Nanobody designs against a MarR family transcriptional regulator

The target was a DNA-binding MarR family transcriptional regulator: MSTVGDIADTTGTAQDPGSAPAPARTPAPARGHGMLLDDQLCFALYAASRAVTARYRPLLDELGLTYPQYLVMLVLWEQDSISVRDLGAALQLESSTLSPLLKRLEAGGLLRRERRTDDERSVAIRLTEAGARLQERARAVPVNIGEAMGLTPEQHTLTKQLLRLLTVNVGRE

The starting binder was a nanobody, numbered here sequentially along its chain: QVQLQESGGGLVQAGGSLRLSCAASGSILSDDILTWYRQAPGKQREWVATMFSESYIYYASSVEGRFTLSRDNAKNTVYLQMNSLKPEDTAVYYCNLLRGYTQYWGQGTQVTVSS

This is the structural model for those sequences.
Amino acid sequence: MSTVGDIADTTGTAQDPGSAPAPARTPAPARGHGMLLDDQLCFALYAASRAVTARYRPLLDELGLTYPQYLVMLVLWEQDSISVRDLGAALQLESSTLSPLLKRLEAGGLLRRERRTDDERSVAIRLTEAGARLQERARAVPVNIGEAMGLTPEQHTLTKQLLRLLTVNVGRE
Amino acid sequence: QVQLQESGGGLVQAGGSLRLSCAASGSILSDDILTWYRQAPGKQREWVATMFSESYIYYASSVEGRFTLSRDNAKNTVYLQMNSLKPEDTAVYYCNLLRGYTQYWGQGTQVTVSS
């Protein structure tokens, strides 16, 4: 199989090996080349994302968090004071998606939004004491999910690398 | 912030060899993705080789067998050994490091292969 034209041929070169060469005779019907669901890498990504998110649900229910809220907390547990803009960048979320998540987390007492005294255009997101303490109860989550994925450490690292590369390539400046 | 600096380019006769270096300003992490691209005048940037790890290194078909990508973690440096160079390898070569979702680019180094 041409790896996505080669897996590392990610920039769409003029000489992409996945480009159809002049056919020797009659090309196979296009139906077999990318219109089948099983041939769709994008569907594989969609299905994997849904499966993993579904596996998180019982674990996160114990914490009172939805999956997107859990991702916000992961960022804050790493970096307690972060601007809304930087948080959105870290999660690759637009402010219209992020604001409702932050409002719910603030209403739940896990974080607060603070306007900076030296720059009123900047809003910082900070953990409350309850938000910081929630991390201890969350420690089992990544362990349980990691076990459920069933990947070797090498497979896990490579999968992350491929997904990050794909994300950057399709997200273009 | 990672800063990358390429070196080792120059003028070489066809059939010759060059080794490009890409020095990083700090440690290269085990899950960083290291890629070389090249761009000839008037052409779009072309992928050359990518290292996901020492066990997973991939090359464009146009350079496979002639180019070897490697790294030296102690020196925070990535190397592209280019053998059996051809005039069509003439280009500016760019080093790229992807850490998480952030790309870092070097300034490029010129390789010119004369016939």

All structures and effects on binding described here were computed, and none was measured in an experiment.

The first design combined two edits in CDR3, L to E at position 98 and Y to F at position 101, and the predicted effect was strongly negative. In the starting binder, L98 lay against target L165 and V168, and Y101 against target R164, T167 and V168. The edited binder could not be placed reliably. A charge facing hydrophobic side chains was a plausible cause, but its effect could not be separated from the loss of the tyrosine hydroxyl. The starting binder remained the template, meaning the best design so far and the base for further edits.

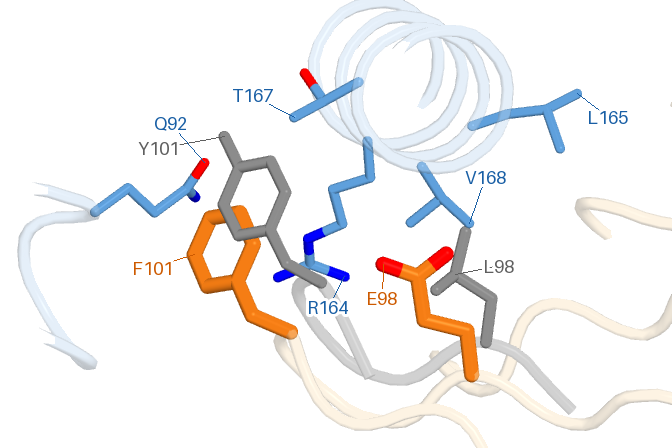
L to E at position 98 and Y to F at position 101, with old side chains in gray, new ones in orange and target R164, L165, T167 and V168 in blue. Throughout, dashed lines are the polar contacts of just the one model drawn; the text counts only contacts that most of the models share.

Changing Y to S at position 58, in CDR2, was predicted to strengthen binding. The tyrosine had only grazed target A8, and the serine made no lasting contact. The binder shifted, and its Y56 lost contact with target E154. Removing a bulky ring may have let the binder settle better, although the contacts did not explain the gain. This design became the template.

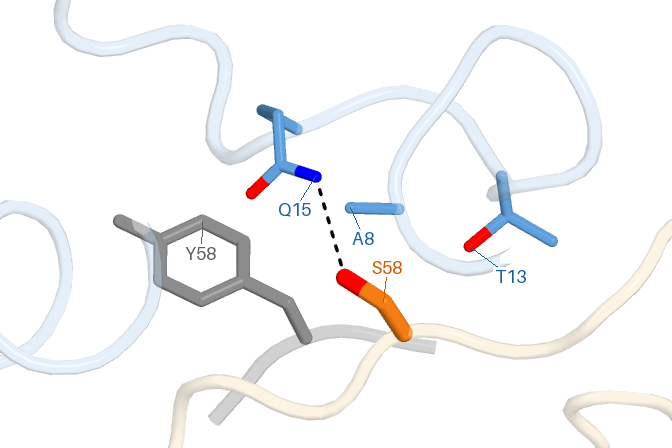
Y to S at position 58, with target A8, T13 and Q15.

With Y to R at position 59, also in CDR2, the modelled interaction stayed about the same. The binder moved, but neither side chain held a contact with the target, which probably left the added charge with little to act on. The edit was not kept.

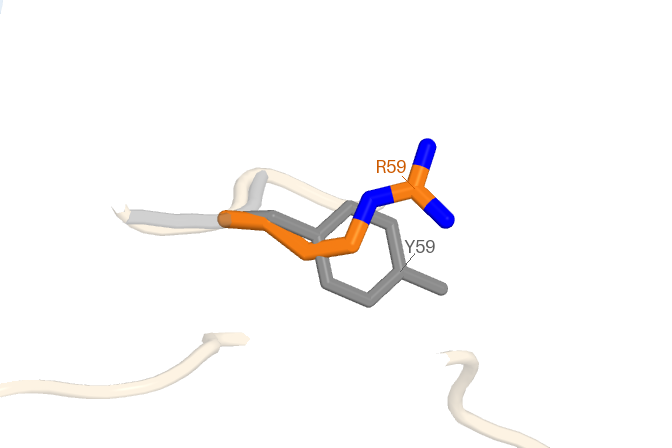
Y to R at position 59, with the old binder overlaid on the new pose.

The next design changed L to A at position 98, and the modelled interaction got much weaker. Leucine had reached L165 and V168 on a target helix, whereas the alanine design had no dependable binding arrangement. A methyl group was probably too short to cover this hydrophobic patch. The template kept L98.

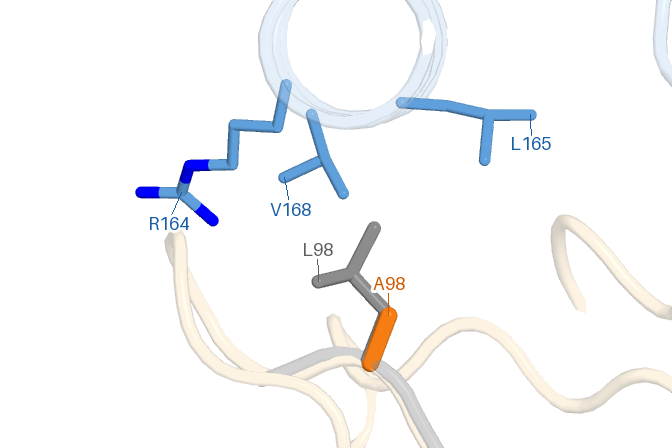
L to A at position 98, overlaid on the earlier pose, with target R164, L165 and V168.

An edit of L to V at position 98 left predicted binding essentially unchanged. Valine kept the contact with target V168 but not with L165, and as the binder shifted, its Y101 came away from target V168. A branched aliphatic side chain apparently preserved enough hydrophobic contact where alanine had not. With nothing gained, the template stayed as it was.

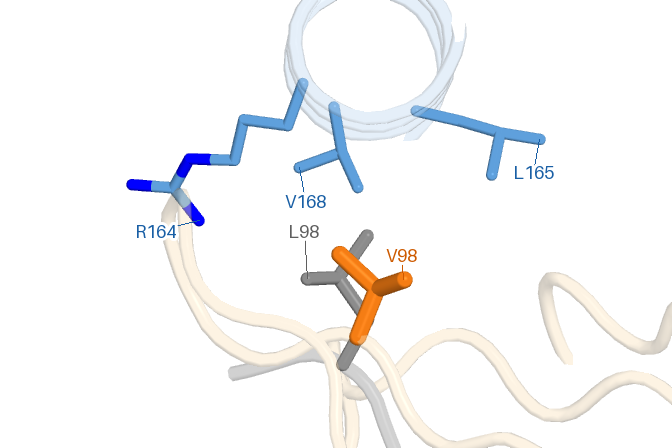
L to V at position 98, with target R164, L165 and V168.

Changing Y to N at position 101 was predicted to weaken binding greatly. The tyrosine had spread across target R164, T167 and V168, and with asparagine no convincing complex emerged. A short polar amide probably could not replace the broad surface that the ring offered to these side chains. The edit was dropped.

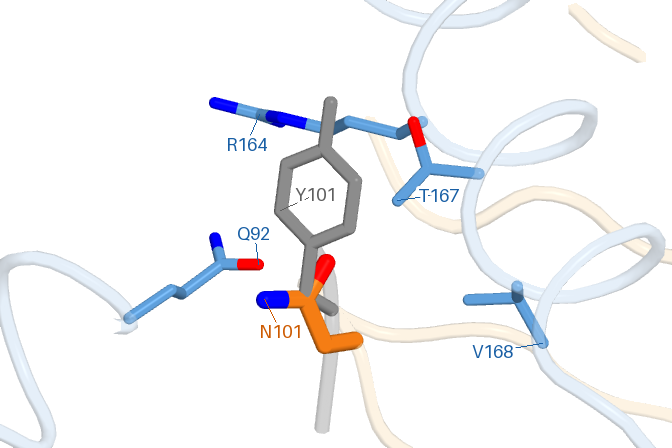
Y to N at position 101, with target Q92, R164, T167 and V168.

For S to K at position 58, the predicted effect was negative. Serine had stayed clear of the target, while lysine brushed target Q15 in a shifted complex. Like the original tyrosine, lysine added bulk for only a marginal contact, which suggested that a small residue suited this position. S58 was retained.

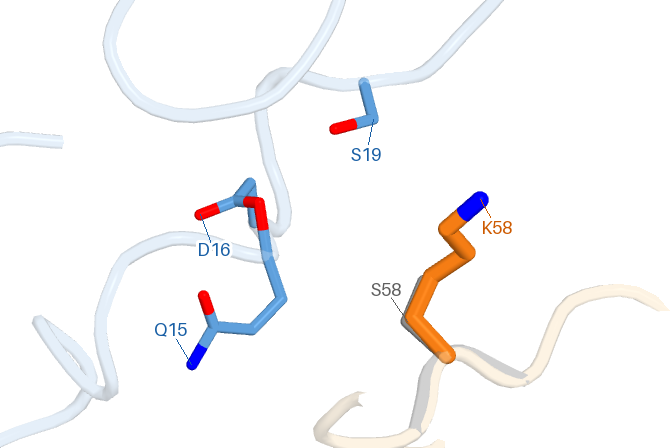
S to K at position 58, with the old binder overlaid on the new pose and target Q15, D16 and S19 shown.

A design with D to F at position 32, in CDR1, made the modelled interaction much weaker. In the template, D32 only skimmed target Q161, yet with phenylalanine the binder's placement became uncertain. So light a contact did not account for the loss. The large ring may instead have disturbed the shape of CDR1. The template kept D32.

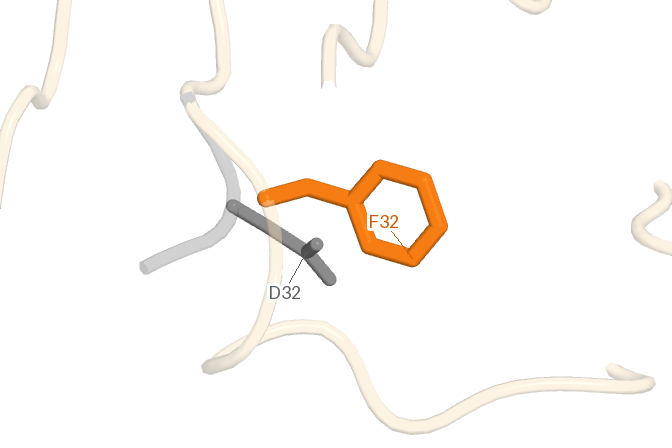
D to F at position 32, overlaid on the earlier pose.

Changing Y to L at position 59 had a roughly neutral predicted effect. The binder shifted, but leucine, like tyrosine, formed no persistent contact with the target, so the aromatic ring seemed dispensable here. The template was unchanged.

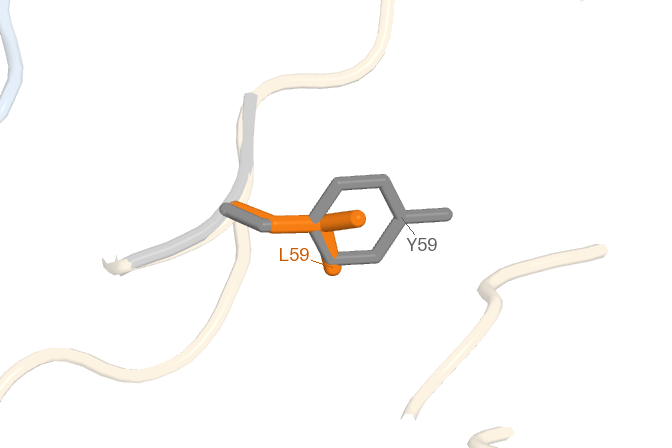
Y to L at position 59, with the old binder overlaid on the new pose.

The edit L to F at position 98 was predicted to weaken binding sharply. Leucine's fit against target L165 and V168 gave way to a complex that could not be modelled with confidence. Since phenylalanine is also hydrophobic, the likely problem was its larger, rigid ring. Together with the alanine and valine designs, this pointed to a site suited to a medium-sized side chain. L98 stayed.

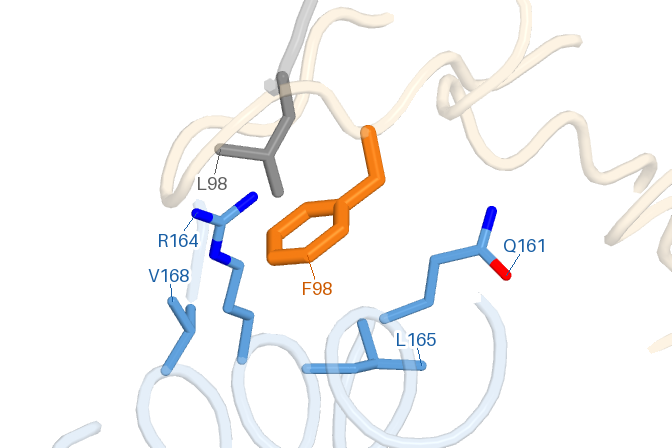
L to F at position 98, with target Q161, R164, L165 and V168.

Another design paired D to L at position 32 with G to E at position 100, in CDR3, and its predicted effect was strongly negative. Binder D32 and G100 had made only glancing contact with target Q161 and R164, respectively. Although glutamate can pair with arginine, the edited binder found no reliable position on the target. The result resembled the earlier hydrophobic replacement of D32, but neither edit could be blamed alone. Both were discarded.

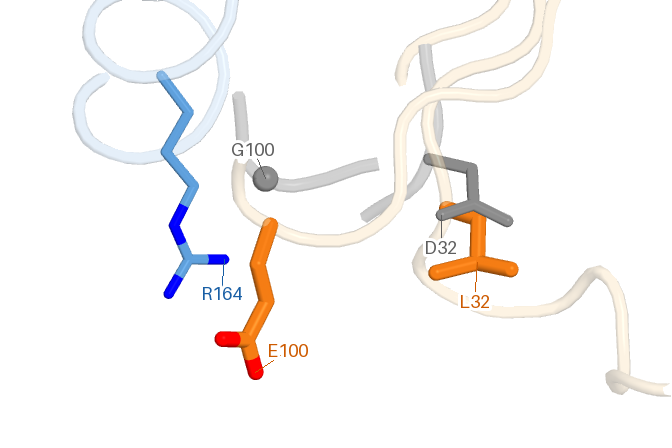
D to L at position 32 and G to E at position 100, with target R164.

After Y to F at position 59, the modelled interaction was about as strong as before. The binder moved, and again neither residue engaged the target steadily. Arginine, leucine and phenylalanine had all been tolerated, as expected of a side chain outside the interface. The template kept Y59.

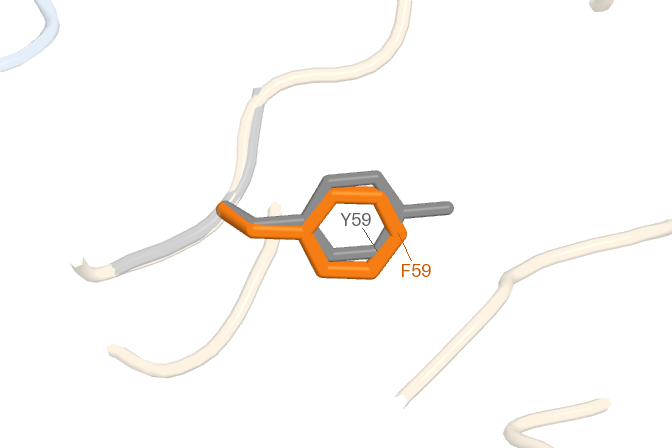
Y to F at position 59, with the old binder overlaid on the new pose.

Changing G to W at position 100 made little difference to predicted binding. Glycine had scarcely reached target R164, whereas tryptophan rested against it in a shifted complex. Aromatic rings often lie well against arginine, but any benefit may have been offset by the loss of glycine's flexibility. The edit was not carried forward.

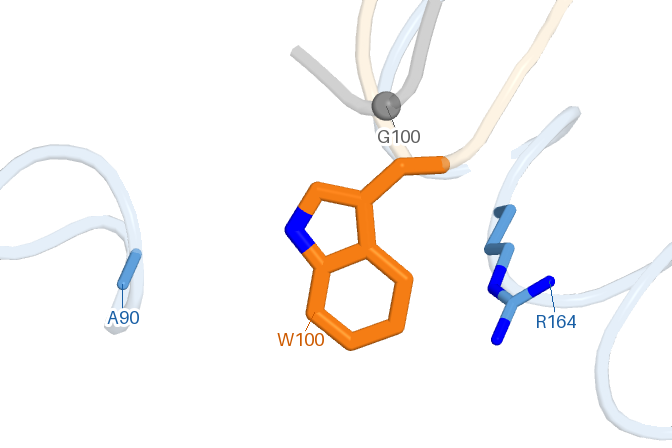
G to W at position 100, with target A90 and R164.

With Y to D at position 101, the modelled interaction got far weaker. The ring had covered target R164, T167 and V168, and the aspartate design gave no trustworthy arrangement, despite placing an acid near that arginine. As with asparagine, the likely cost was the lost ring surface. Y101 remained in the template.

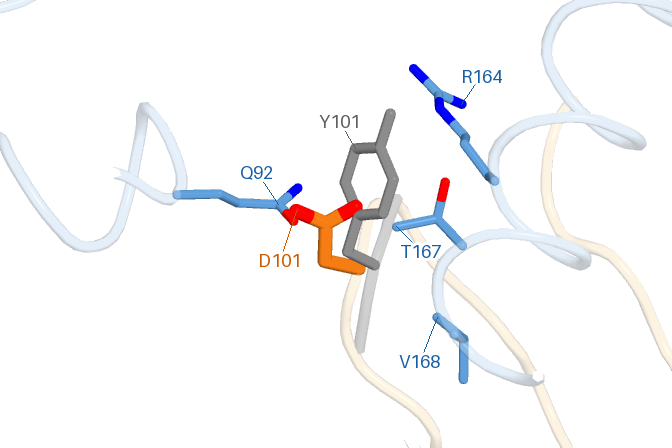
Y to D at position 101, overlaid on the earlier pose, with target Q92, R164, T167 and V168.

For Q to E at position 103, in CDR3, the predicted effect was positive. Glutamate kept glutamine's contact with target V168 and added a salt bridge to target R172, in a loop beyond the helix. The binder shifted, and its Y101 lost contact with target V168. Because the two side chains are nearly the same shape, the gain probably came from matching a charge while preserving the fit. This design, carrying S58 and E103, became the template.

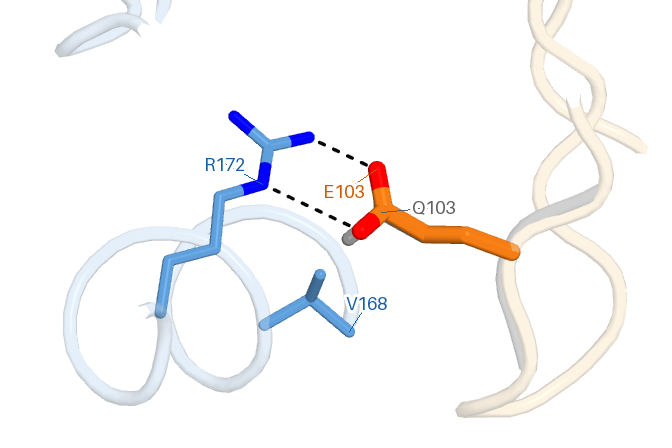
Q to E at position 103, with the old binder overlaid on the new pose and target V168 and R172 shown.

Combining D to E at position 31, in CDR1, with L to I at position 98 was predicted to strengthen binding. D31 had formed a salt bridge with target R164 and a backbone hydrogen bond with target Q161. E31 kept both, added a salt bridge to target K160 and lay against target T157, plausibly through its longer reach. I98 held the same target residues as leucine, L165 and V168, and in the shifted complex binder I33 also met target L165. The new contacts made E31 an appealing explanation, but neither edit was tested alone. Both entered the template.

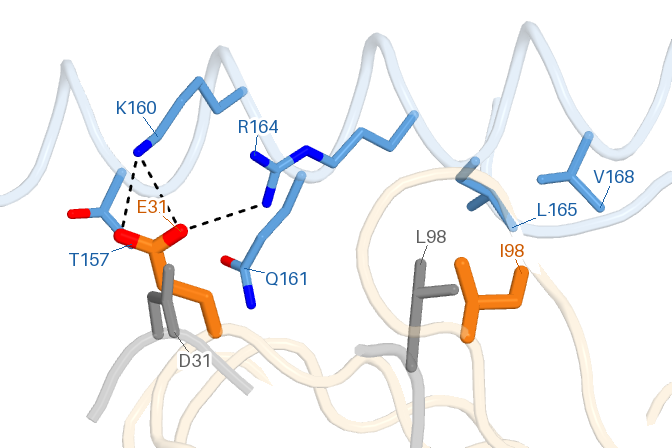
D to E at position 31 and L to I at position 98, with target T157, K160, Q161, R164, L165 and V168.

A design with D to S at position 32 and S to Y at position 58 had a strongly negative predicted effect. S32 made a backbone hydrogen bond to target Q161, which D32 had only grazed, and Y58 brushed target L158, where serine had made no lasting contact. The binder also shifted, and its E31 lost contact with target T157. The loss agreed with the earlier preference for serine at position 58, but every design that replaced D32 had also fared badly, so either edit or both could have been responsible. Neither was kept.

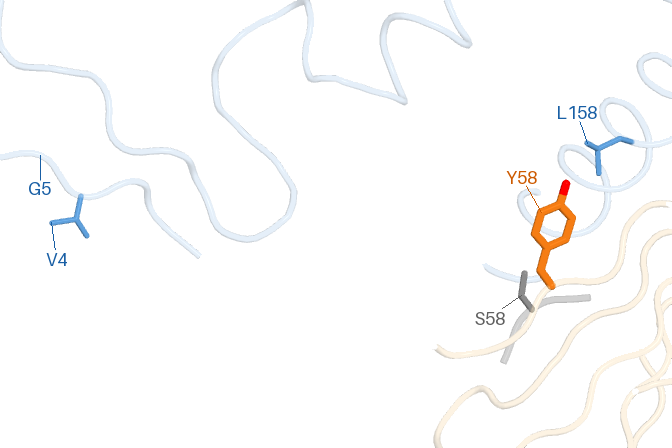
S to Y at position 58, with target V4, G5 and L158.

The best design overall carried D to E at position 31, Y to S at position 58, L to I at position 98 and Q to E at position 103. Its interface was modelled with confidence, and its predicted binding was much stronger than that of the starting binder.

Its sequence was: QVQLQESGGGLVQAGGSLRLSCAASGSILSEDILTWYRQAPGKQREWVATMFSESYISYASSVEGRFTLSRDNAKNTVYLQMNSLKPEDTAVYYCNLIRGYTEYWGQGTQVTVSS

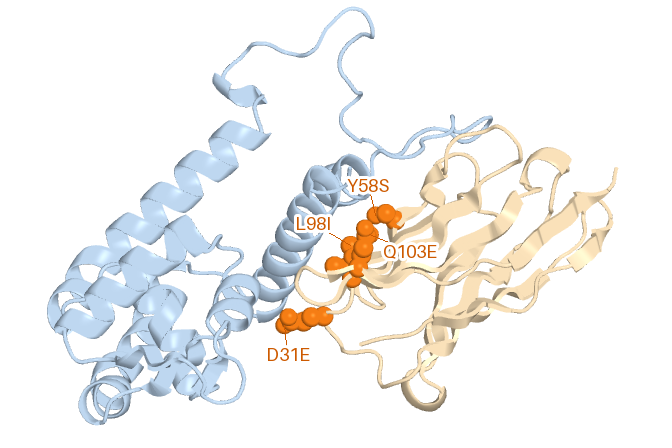
The whole final complex, with the target in pale blue, the binder in pale orange and side chains that differ from the start as orange spheres.

The predictions favored a binder that covered the hydrophobic face of the target helix from T157 to V168 and placed acids by the basic residues around it. At binder position 98, facing target L165 and V168, they favored a medium-sized branched side chain: leucine, valine or isoleucine. At position 101 they favored keeping tyrosine, which in the best design lay against target Q92, R164 and T167. Glutamate suited position 103, opposite target R172, and appeared to suit position 31, opposite target K160 and R164, although that edit was only seen alongside I98.

Unedited binder residues supplied the rest of the modelled interface, so their tolerance for change was unknown. F52 lay against target L158, Q161, L162 and L165 and made a backbone hydrogen bond with Q161. Binder I33 met target Q161 and L165, Y56 met target L158, W47 rested on target A8 and D9, and Y37 formed a hydrogen bond with target R172.

The predictions also favored a small serine at binder position 58 and leaving D32 in place, even though neither made much contact. The edits at position 59 and tryptophan at position 100 brought no predicted gain. The choices they disfavored were alanine, phenylalanine and probably glutamate at position 98, short polar or acidic residues at position 101, bulky residues at position 58, and a large hydrophobic residue at position 32.